Minibinder edits against an Endozoicomonas pyridoxamine 5'-phosphate oxidase N-terminal domain-containing protein

The surface covered by the binder was made up of short stretches of helix and their adjoining loops, with nonpolar side chains lying close to acidic ones. It belonged to a pyridoxamine 5'-phosphate oxidase N-terminal domain-containing protein from Endozoicomonas, of which the sequence shown may be a single domain. The binder was a helical minibinder of 67 residues. All structures and binding effects described here were computed, and none was measured.

Target sequence: MSNKTSASELLRENPYCVLSTCHANSPWITPLLYAYDEHWNLYWISSIKSHHSEFLSKNPNAVAIVYQEPDYGRETSALYIEGTVEICNDASSVMTALKHYSVRTESGFSNAPEDYLLDSPCRFYKLTTHKAQSLGEAQWDNNLLIDRRVEVEIP

Starting binder sequence: DQEIIEESFAKIKKHIKDDDPEKAIKILIKLKKNKDLTDLQKQKIIVIFEIIALEFGLEEEIKKAMN

Here is the predicted structure of the unmutated complex.
Amino acid sequence: MSNKTSASELLRENPYCVLSTCHANSPWITPLLYAYDEHWNLYWISSIKSHHSEFLSKNPNAVAIVYQEPDYGRETSALYIEGTVEICNDASSVMTALKHYSVRTESGFSNAPEDYLLDSPCRFYKLTTHKAQSLGEAQWDNNLLIDRRVEVEIP
Amino acid sequence: DQEIIEESFAKIKKHIKDDDPEKAIKILIKLKKNKDLTDLQKQKIIVIFEIIALEFGLEEEIKKAMN
Repeated sequence: MSNKTSASELLRENPYCVLSTCHANSPWITPLLYAYDEHWNLYWISSIKSHHSEFLSKNPNAVAIVYQEPDYGRETSALYIEGTVEICNDASSVMTALKHYSVRTESGFSNAPEDYLLDSPCRFYKLTTHKAQSLGEAQWDNNLLIDRRVEVEIP
Repeated sequence: DQEIIEESFAKIKKHIKDDDPEKAIKILIKLKKNKDLTDLQKQKIIVIFEIIALEFGLEEEIKKAMN
């Protein structure tokens, strides 16, 4: 029996993820305050001039991790999310992102959808999730206890 | 005058935040007629009309206001 936190609990309890992007064989990581929807798509706000946003404009493929360290008898838990990232470029998509983002935080962002459209330097991004994995039960392999990733069904 | 145009956008934003789409629409209709609008400002007006229609369920009223 695992004392691991479920994927749903990880998303609910951990409002920051680490996003991994890559362009021209150069990797980049950045922590993001993110929101999620019922299908585990991710949403965040970034300047279009940020390093990860510039990488995403060249290569929309990305992976994110939501990680929770062990405490009080709980094992390390992680959710790995893989997908493609697009800017939310219309009123409807920005309003959807704002709906989810407002659940995560009450301040530090504009609730006016037009502030994220057209020539705005700050935009909503959406990662559409194609694959999700978690840390599975550790297994013995040649006298070593090895963690493994297992695929998780996206809701 | 660009200053007047930007003041109008700020007033519209405040009225939307204050849940008063009728005042926002009234200002948008007047702003739409301004001869000093840039192409980007014209696009922004269209986007704001769309936001009001979606947020407040005013699609018919917005269609009339945009024509």

The starting design met the target mainly through its third helix. Binder residues L40, Q43, K44 and V47 gathered around the target's loop residue L118, with L40 also reaching D119. Farther along, the binder's I48 lay against target E114, I51 against P113 and E114, and L54 against S92 and M95. From the first helix, binder K13 touched target A112 and formed a salt bridge with D115. Each trial was made on the incumbent, the best design up to that point, and compared with it.

Trial 1 made four edits: D to S at position 1, V to L at position 47, I to L at position 48 and I to V at position 62. The modelled interface improved. Where V47 had reached only target L118, the longer leucine also lay against E114 and L117. L48 kept the contact with E114, and positions 1 and 62 had no consistent target contact before or after. Elsewhere, binder L54 gained target A91 and binder K13 lost A112. The wider reach at 47 was a plausible cause, though this trial could not separate the edits. All four were carried into the new incumbent.

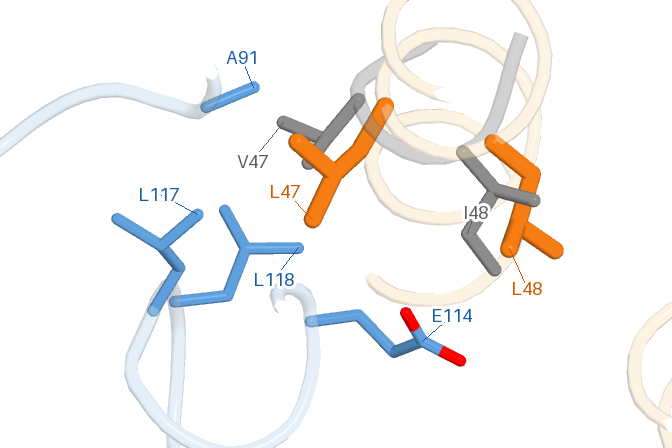
V to L at position 47 and I to L at position 48 near target A91, E114, L117 and L118, with old side chains in gray, new ones in orange and target residues in blue. Dashes in these pictures mark polar contacts in a single prediction; a bond that most other predictions lack is treated as absent in the text.

Trial 2 combined L to V at position 48, E to M at position 50, I to V at position 51 and E to L at position 55, and was predicted to be very harmful. The variant could not be placed on the target with confidence. In the incumbent, L48 and I51 had covered target E114 and P113, E50 had rested on A91, and E55 had grazed M95. Shortening both 48 and 51 may have loosened the packing, but no single edit could be blamed.

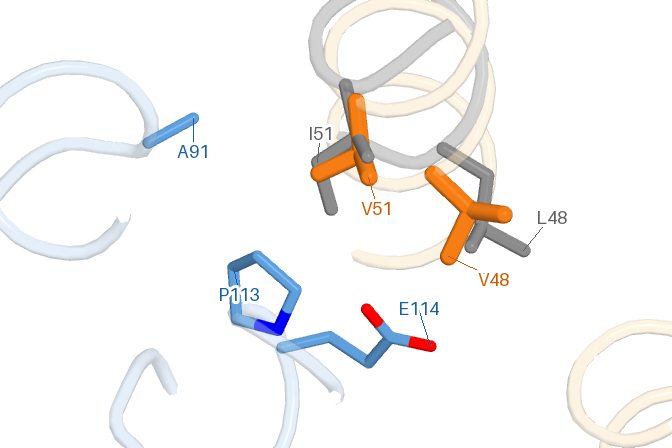
I to V at position 51 and L to V at position 48, with target A91, P113 and E114.

Trial 3 changed L to I at position 47, and the modelled interface deteriorated. Isoleucine kept target L117 and L118 but lost E114, a loss that a new contact between binder L40 and L118 did not offset. The two side chains are the same size, but isoleucine branches next to the backbone, which suggested that leucine's more distant fork spanned this site better. L47 stayed.

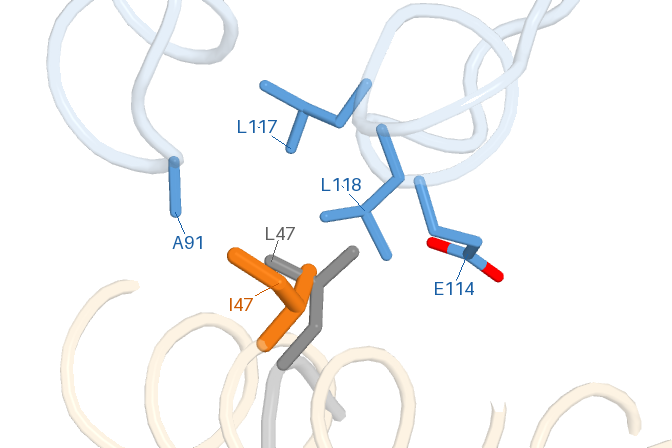
L to I at position 47, with target A91, E114, L117 and L118.

Trial 4 made the same exchange farther along the third helix, L to I at position 54. It was predicted to be harmless, though no help either. The new side chain still met target S92 and M95 and gave up only A91, so that contact seemed dispensable for this position. The incumbent kept L54.

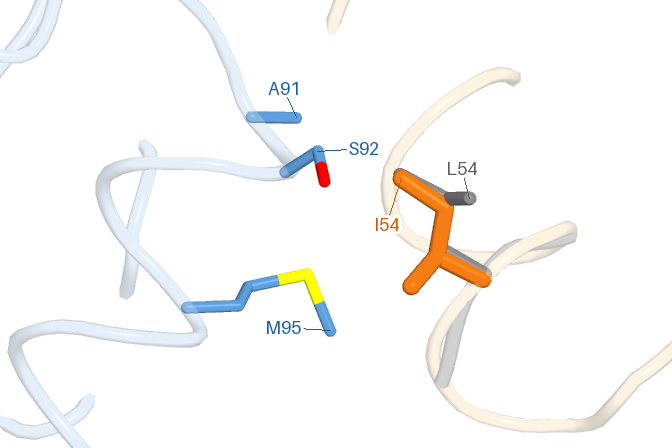
L to I at position 54, with target A91, S92 and M95.

In trial 5, I to Y at position 51, the modelled interface deteriorated sharply. Isoleucine had sat against target P113 and E114, whereas the tyrosine variant had no reliable binding arrangement. A large ring tipped with a hydroxyl probably did not fit the space beside the proline, although there were no new contacts to confirm this. The edit was dropped.

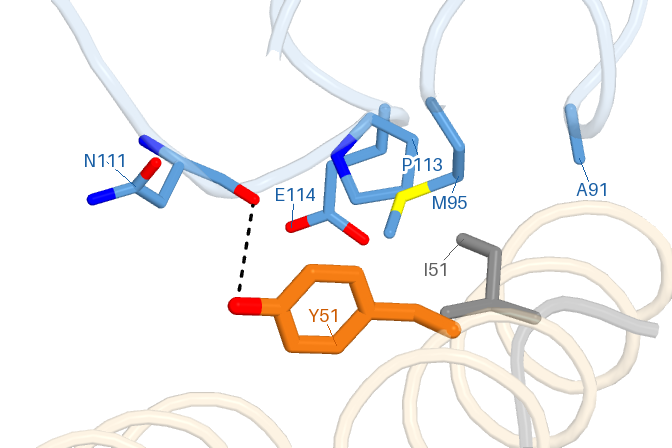
I to Y at position 51, with target A91, M95, N111, P113 and E114.

Trial 6, L to W at position 48, left the modelled interface about as good as before. Tryptophan lay against target E114 as leucine had, and binder I51 picked up M95. Position 48 evidently had room for a bulky ring, but this one brought no net benefit, and the incumbent was unchanged.

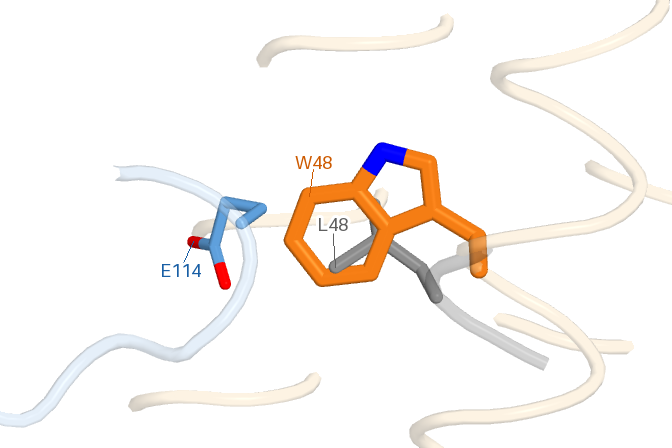
L to W at position 48, with target E114.

Trial 7 changed I to L at position 51 and was predicted to be strongly harmful. Leucine retained target P113 and E114 and even added A91, so the contacts did not explain the result. One possibility was that isoleucine's branch near the backbone gave a fit that leucine could not copy. I51 was retained.

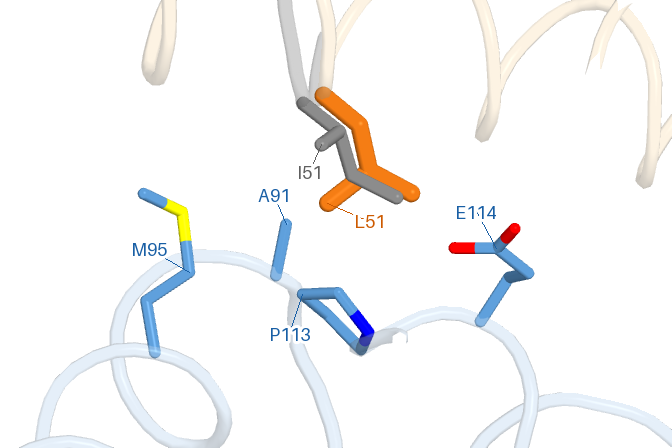
I to L at position 51, with target A91, M95, P113 and E114.

With trial 8, L to F at position 48, the modelled interface improved. The target partner was E114 both before and after, leaving the gain unexplained by contacts alone. A flat phenyl ring may have covered the nonpolar stem of the glutamate better than leucine did. Size or aromatic character could not be the whole reason, since tryptophan had made no difference. F48 entered the incumbent.

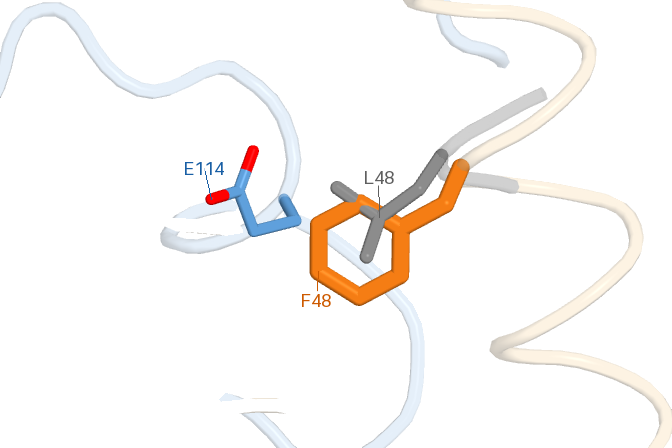
L to F at position 48, with target E114.

Trial 9 changed K to R at position 13, in the first helix, and was predicted to be helpful. In the incumbent, the lysine had leaned on target E114 and formed a salt bridge with D115. Arginine instead lay against A112 and made its salt bridge with E114. Binder L40 also gained target L118, while binder K44 lost a salt bridge with D119. Arginine's broad charged group may have paired well with a glutamate that the third helix already held from nearby. R13 was carried forward.

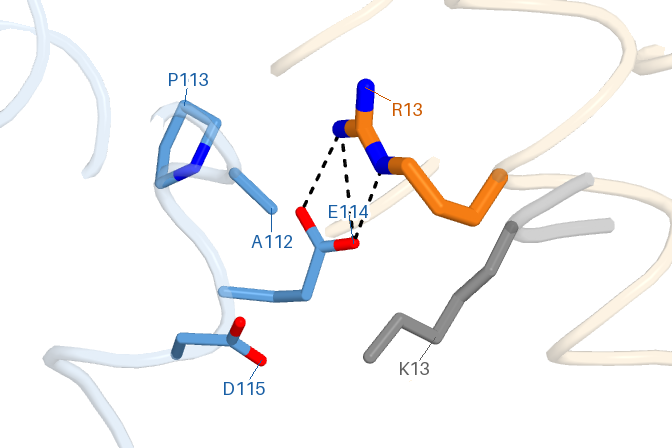
K to R at position 13, with target A112, P113, E114 and D115.

Trial 10 changed L to D at position 47. A large deterioration of the modelled interface followed, and no dependable placement of the binder remained. In the current incumbent, L47 touched target A91 as well as E114, L117 and L118. Aspartate probably failed to replace that nonpolar packing while also bringing a negative charge close to E114. It was discarded.

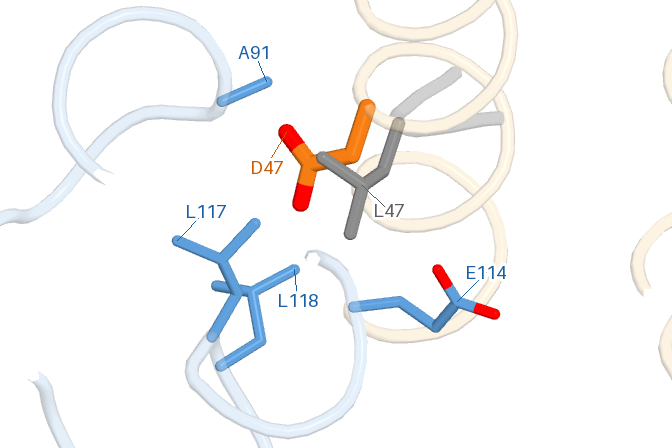
L to D at position 47, with target A91, E114, L117 and L118.

Trial 11 brought together L to N at position 40, L to Y at position 47, E to L at position 50 and L to H at position 54. The set was predicted to be severely harmful, and the binder's position on the target became uncertain. The replaced leucines had run the length of the interface, from target L118 and D119 to S92 and M95, and E50 had touched A91. Exchanging them for more polar side chains could have disrupted packing throughout, but the individual effects were unknown. None of the edits was kept.

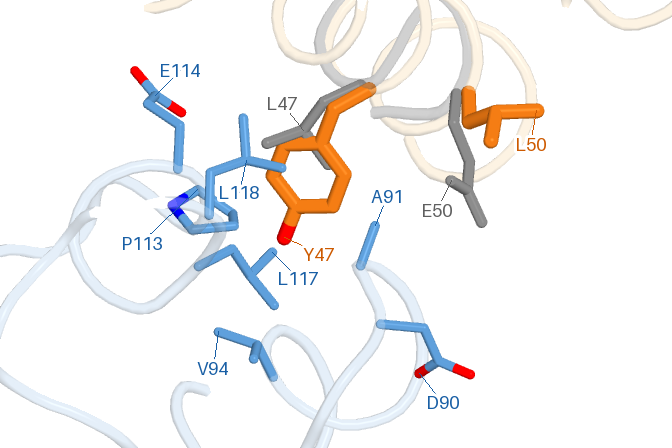
L to Y at position 47 and E to L at position 50, with the variant laid onto the earlier design's pose beside target D90, A91, V94, P113, E114, L117 and L118.

In trial 12, I to M at position 51, the modelled interface deteriorated. Methionine kept target P113 and E114 and extended to M95, so again an added contact did not mean a better design. Its flexibility may have let it adapt better than leucine or tyrosine had, without matching the fit of isoleucine, which stayed.

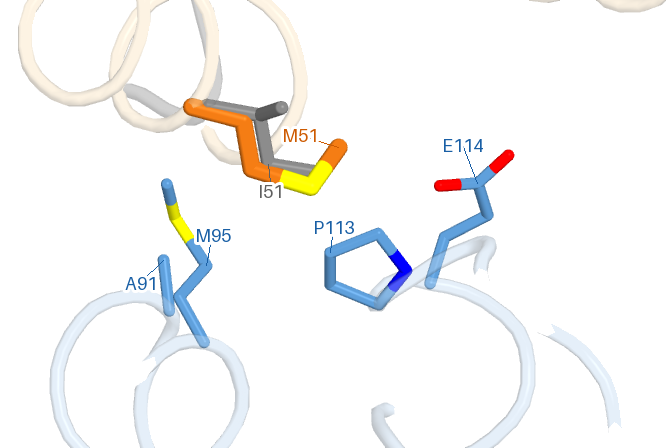
I to M at position 51, with target A91, M95, P113 and E114.

Trial 13 made the edits R to K at position 13, K to E at position 23, Q to K at position 43 and F to L at position 48. Together they were predicted to be very harmful. K13 went back to leaning on target E114 and pairing with D115, while binder K44 regained its salt bridge with D119 and binder L40 lost L118. K43 still met L118, L48 still met E114, and position 23 made no lasting target contact. Undoing the gains of trials 8 and 9 probably accounted for much of the loss, though the other edits may have contributed. The incumbent stood.

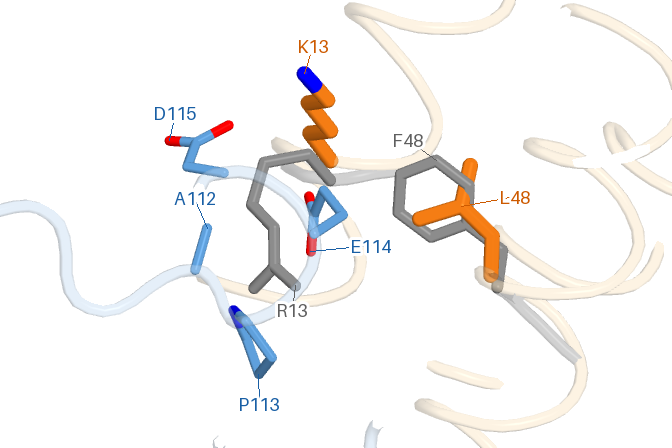
R to K at position 13 and F to L at position 48, with target A112, P113, E114 and D115.

Trial 14, E to D at position 50, was predicted to be neutral. Glutamate had rested on target A91, and the shorter aspartate only brushed it while keeping the same charge. Close packing from this position therefore seemed to matter little. E50 remained.

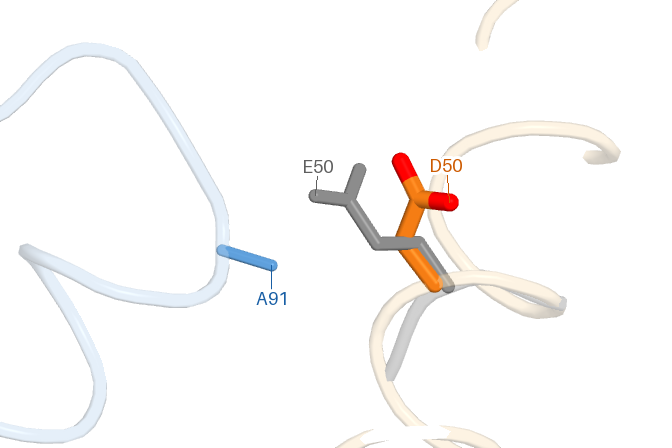
E to D at position 50, with target A91.

Trial 15 changed L to Q at position 47, and the modelled interface deteriorated greatly. Glutamine held on to target L117 and L118 but lost A91 and E114. Binder R13 also left A112, and added salt bridges from R13 to target D115 and from binder K44 to target D119 did not compensate. A polar amide was probably a poor partner for the target's leucines even without a charge, and the edit was rejected.

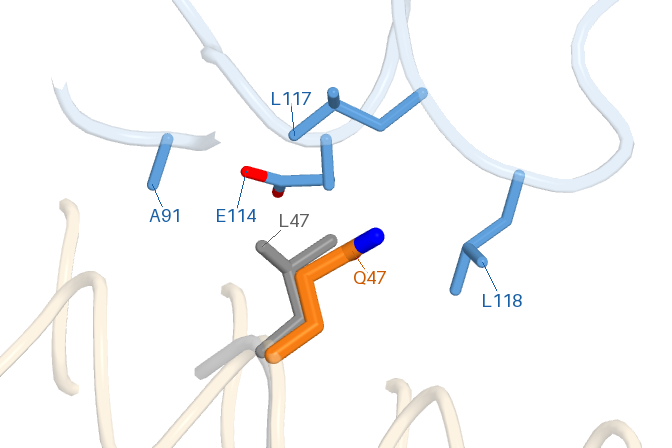
L to Q at position 47, with target A91, E114, L117 and L118.

Trial 16 combined E to L at position 7, E to D at position 50, L to E at position 54 and E to K at position 55, and was predicted to be harmful. Position 7 had no stable target contact either way. D50 only skimmed target A91, E54 lost A91 but kept S92 and M95, and K55 came to rest on M95. The same shifts at binder R13 and K44 appeared as in trial 15. Since D50 alone had been neutral, the new charge at 54 beside a methionine was a reasonable suspect, but it was never tested alone. The set was not adopted.

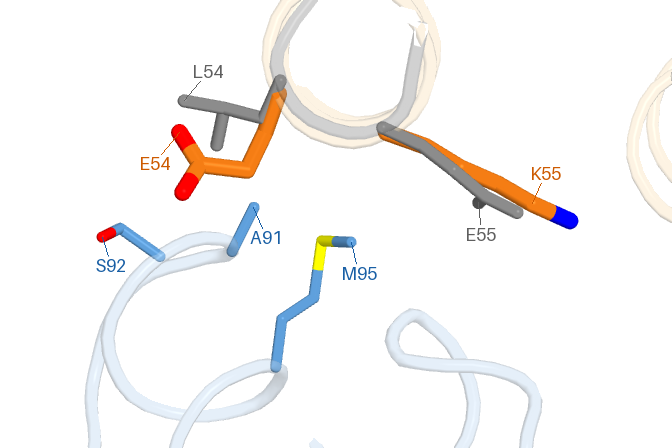
L to E at position 54 and E to K at position 55, with target A91, S92 and M95.

Trial 17, L to G at position 47, was predicted to do great harm, and gave no trustworthy model of the complex. Glycine removed the side chain that had spanned target A91, E114, L117 and L118, and it may also have weakened the third helix. The incumbent kept its leucine.

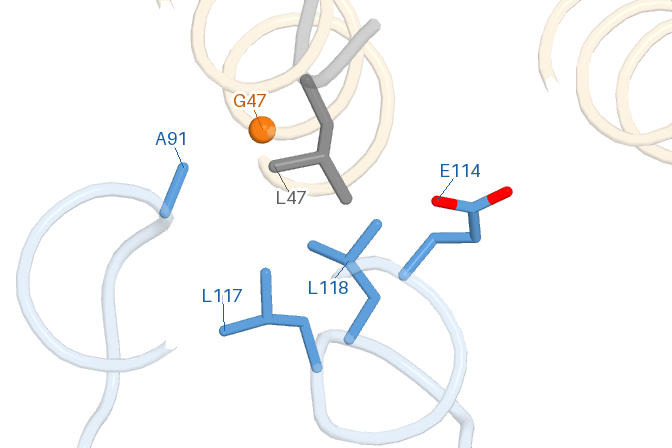
L to G at position 47, with target A91, E114, L117 and L118.

The best design overall was the one from trial 9. It differed from the start by D to S at position 1, K to R at position 13, V to L at position 47, I to F at position 48 and I to V at position 62. Its interface was modelled with confidence and predicted to be far better than that of the starting design.

Final binder sequence: SQEIIEESFAKIRKHIKDDDPEKAIKILIKLKKNKDLTDLQKQKIILFFEIIALEFGLEEEVKKAMN

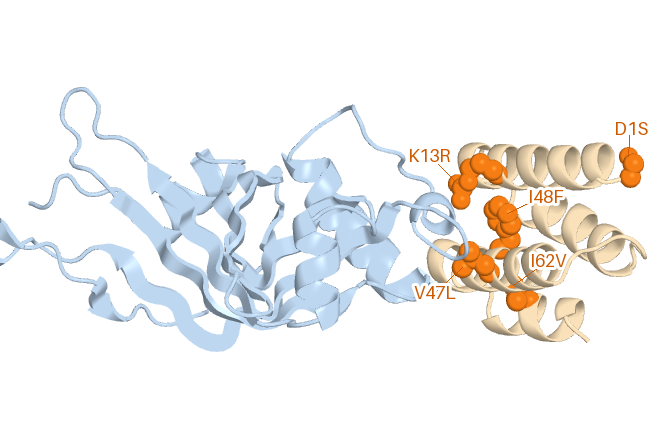
The whole final complex, with the target in pale blue, the binder in pale orange and the side chains that differ from the start as orange spheres.

For this target, the predictions favored a closely fitted nonpolar helix face centered on binder positions 47 and 51. Position 47 did best with leucine, spanning target A91, E114, L117 and L118, and position 51 with isoleucine against P113 and E114. Around target E114, the preferred partners were phenylalanine at 48 for packing and arginine at 13 for a salt bridge. Binder L40, Q43 and K44 surrounded target L118, though none was edited alone. At the other end, position 54 accepted leucine or isoleucine against target S92 and M95, and position 50 accepted either acidic residue. The predictions argued against aspartate, glutamine, glycine or isoleucine at 47, against tyrosine, leucine or methionine at 51, and against trading nonpolar fit for extra salt bridges to the target's D115 and D119.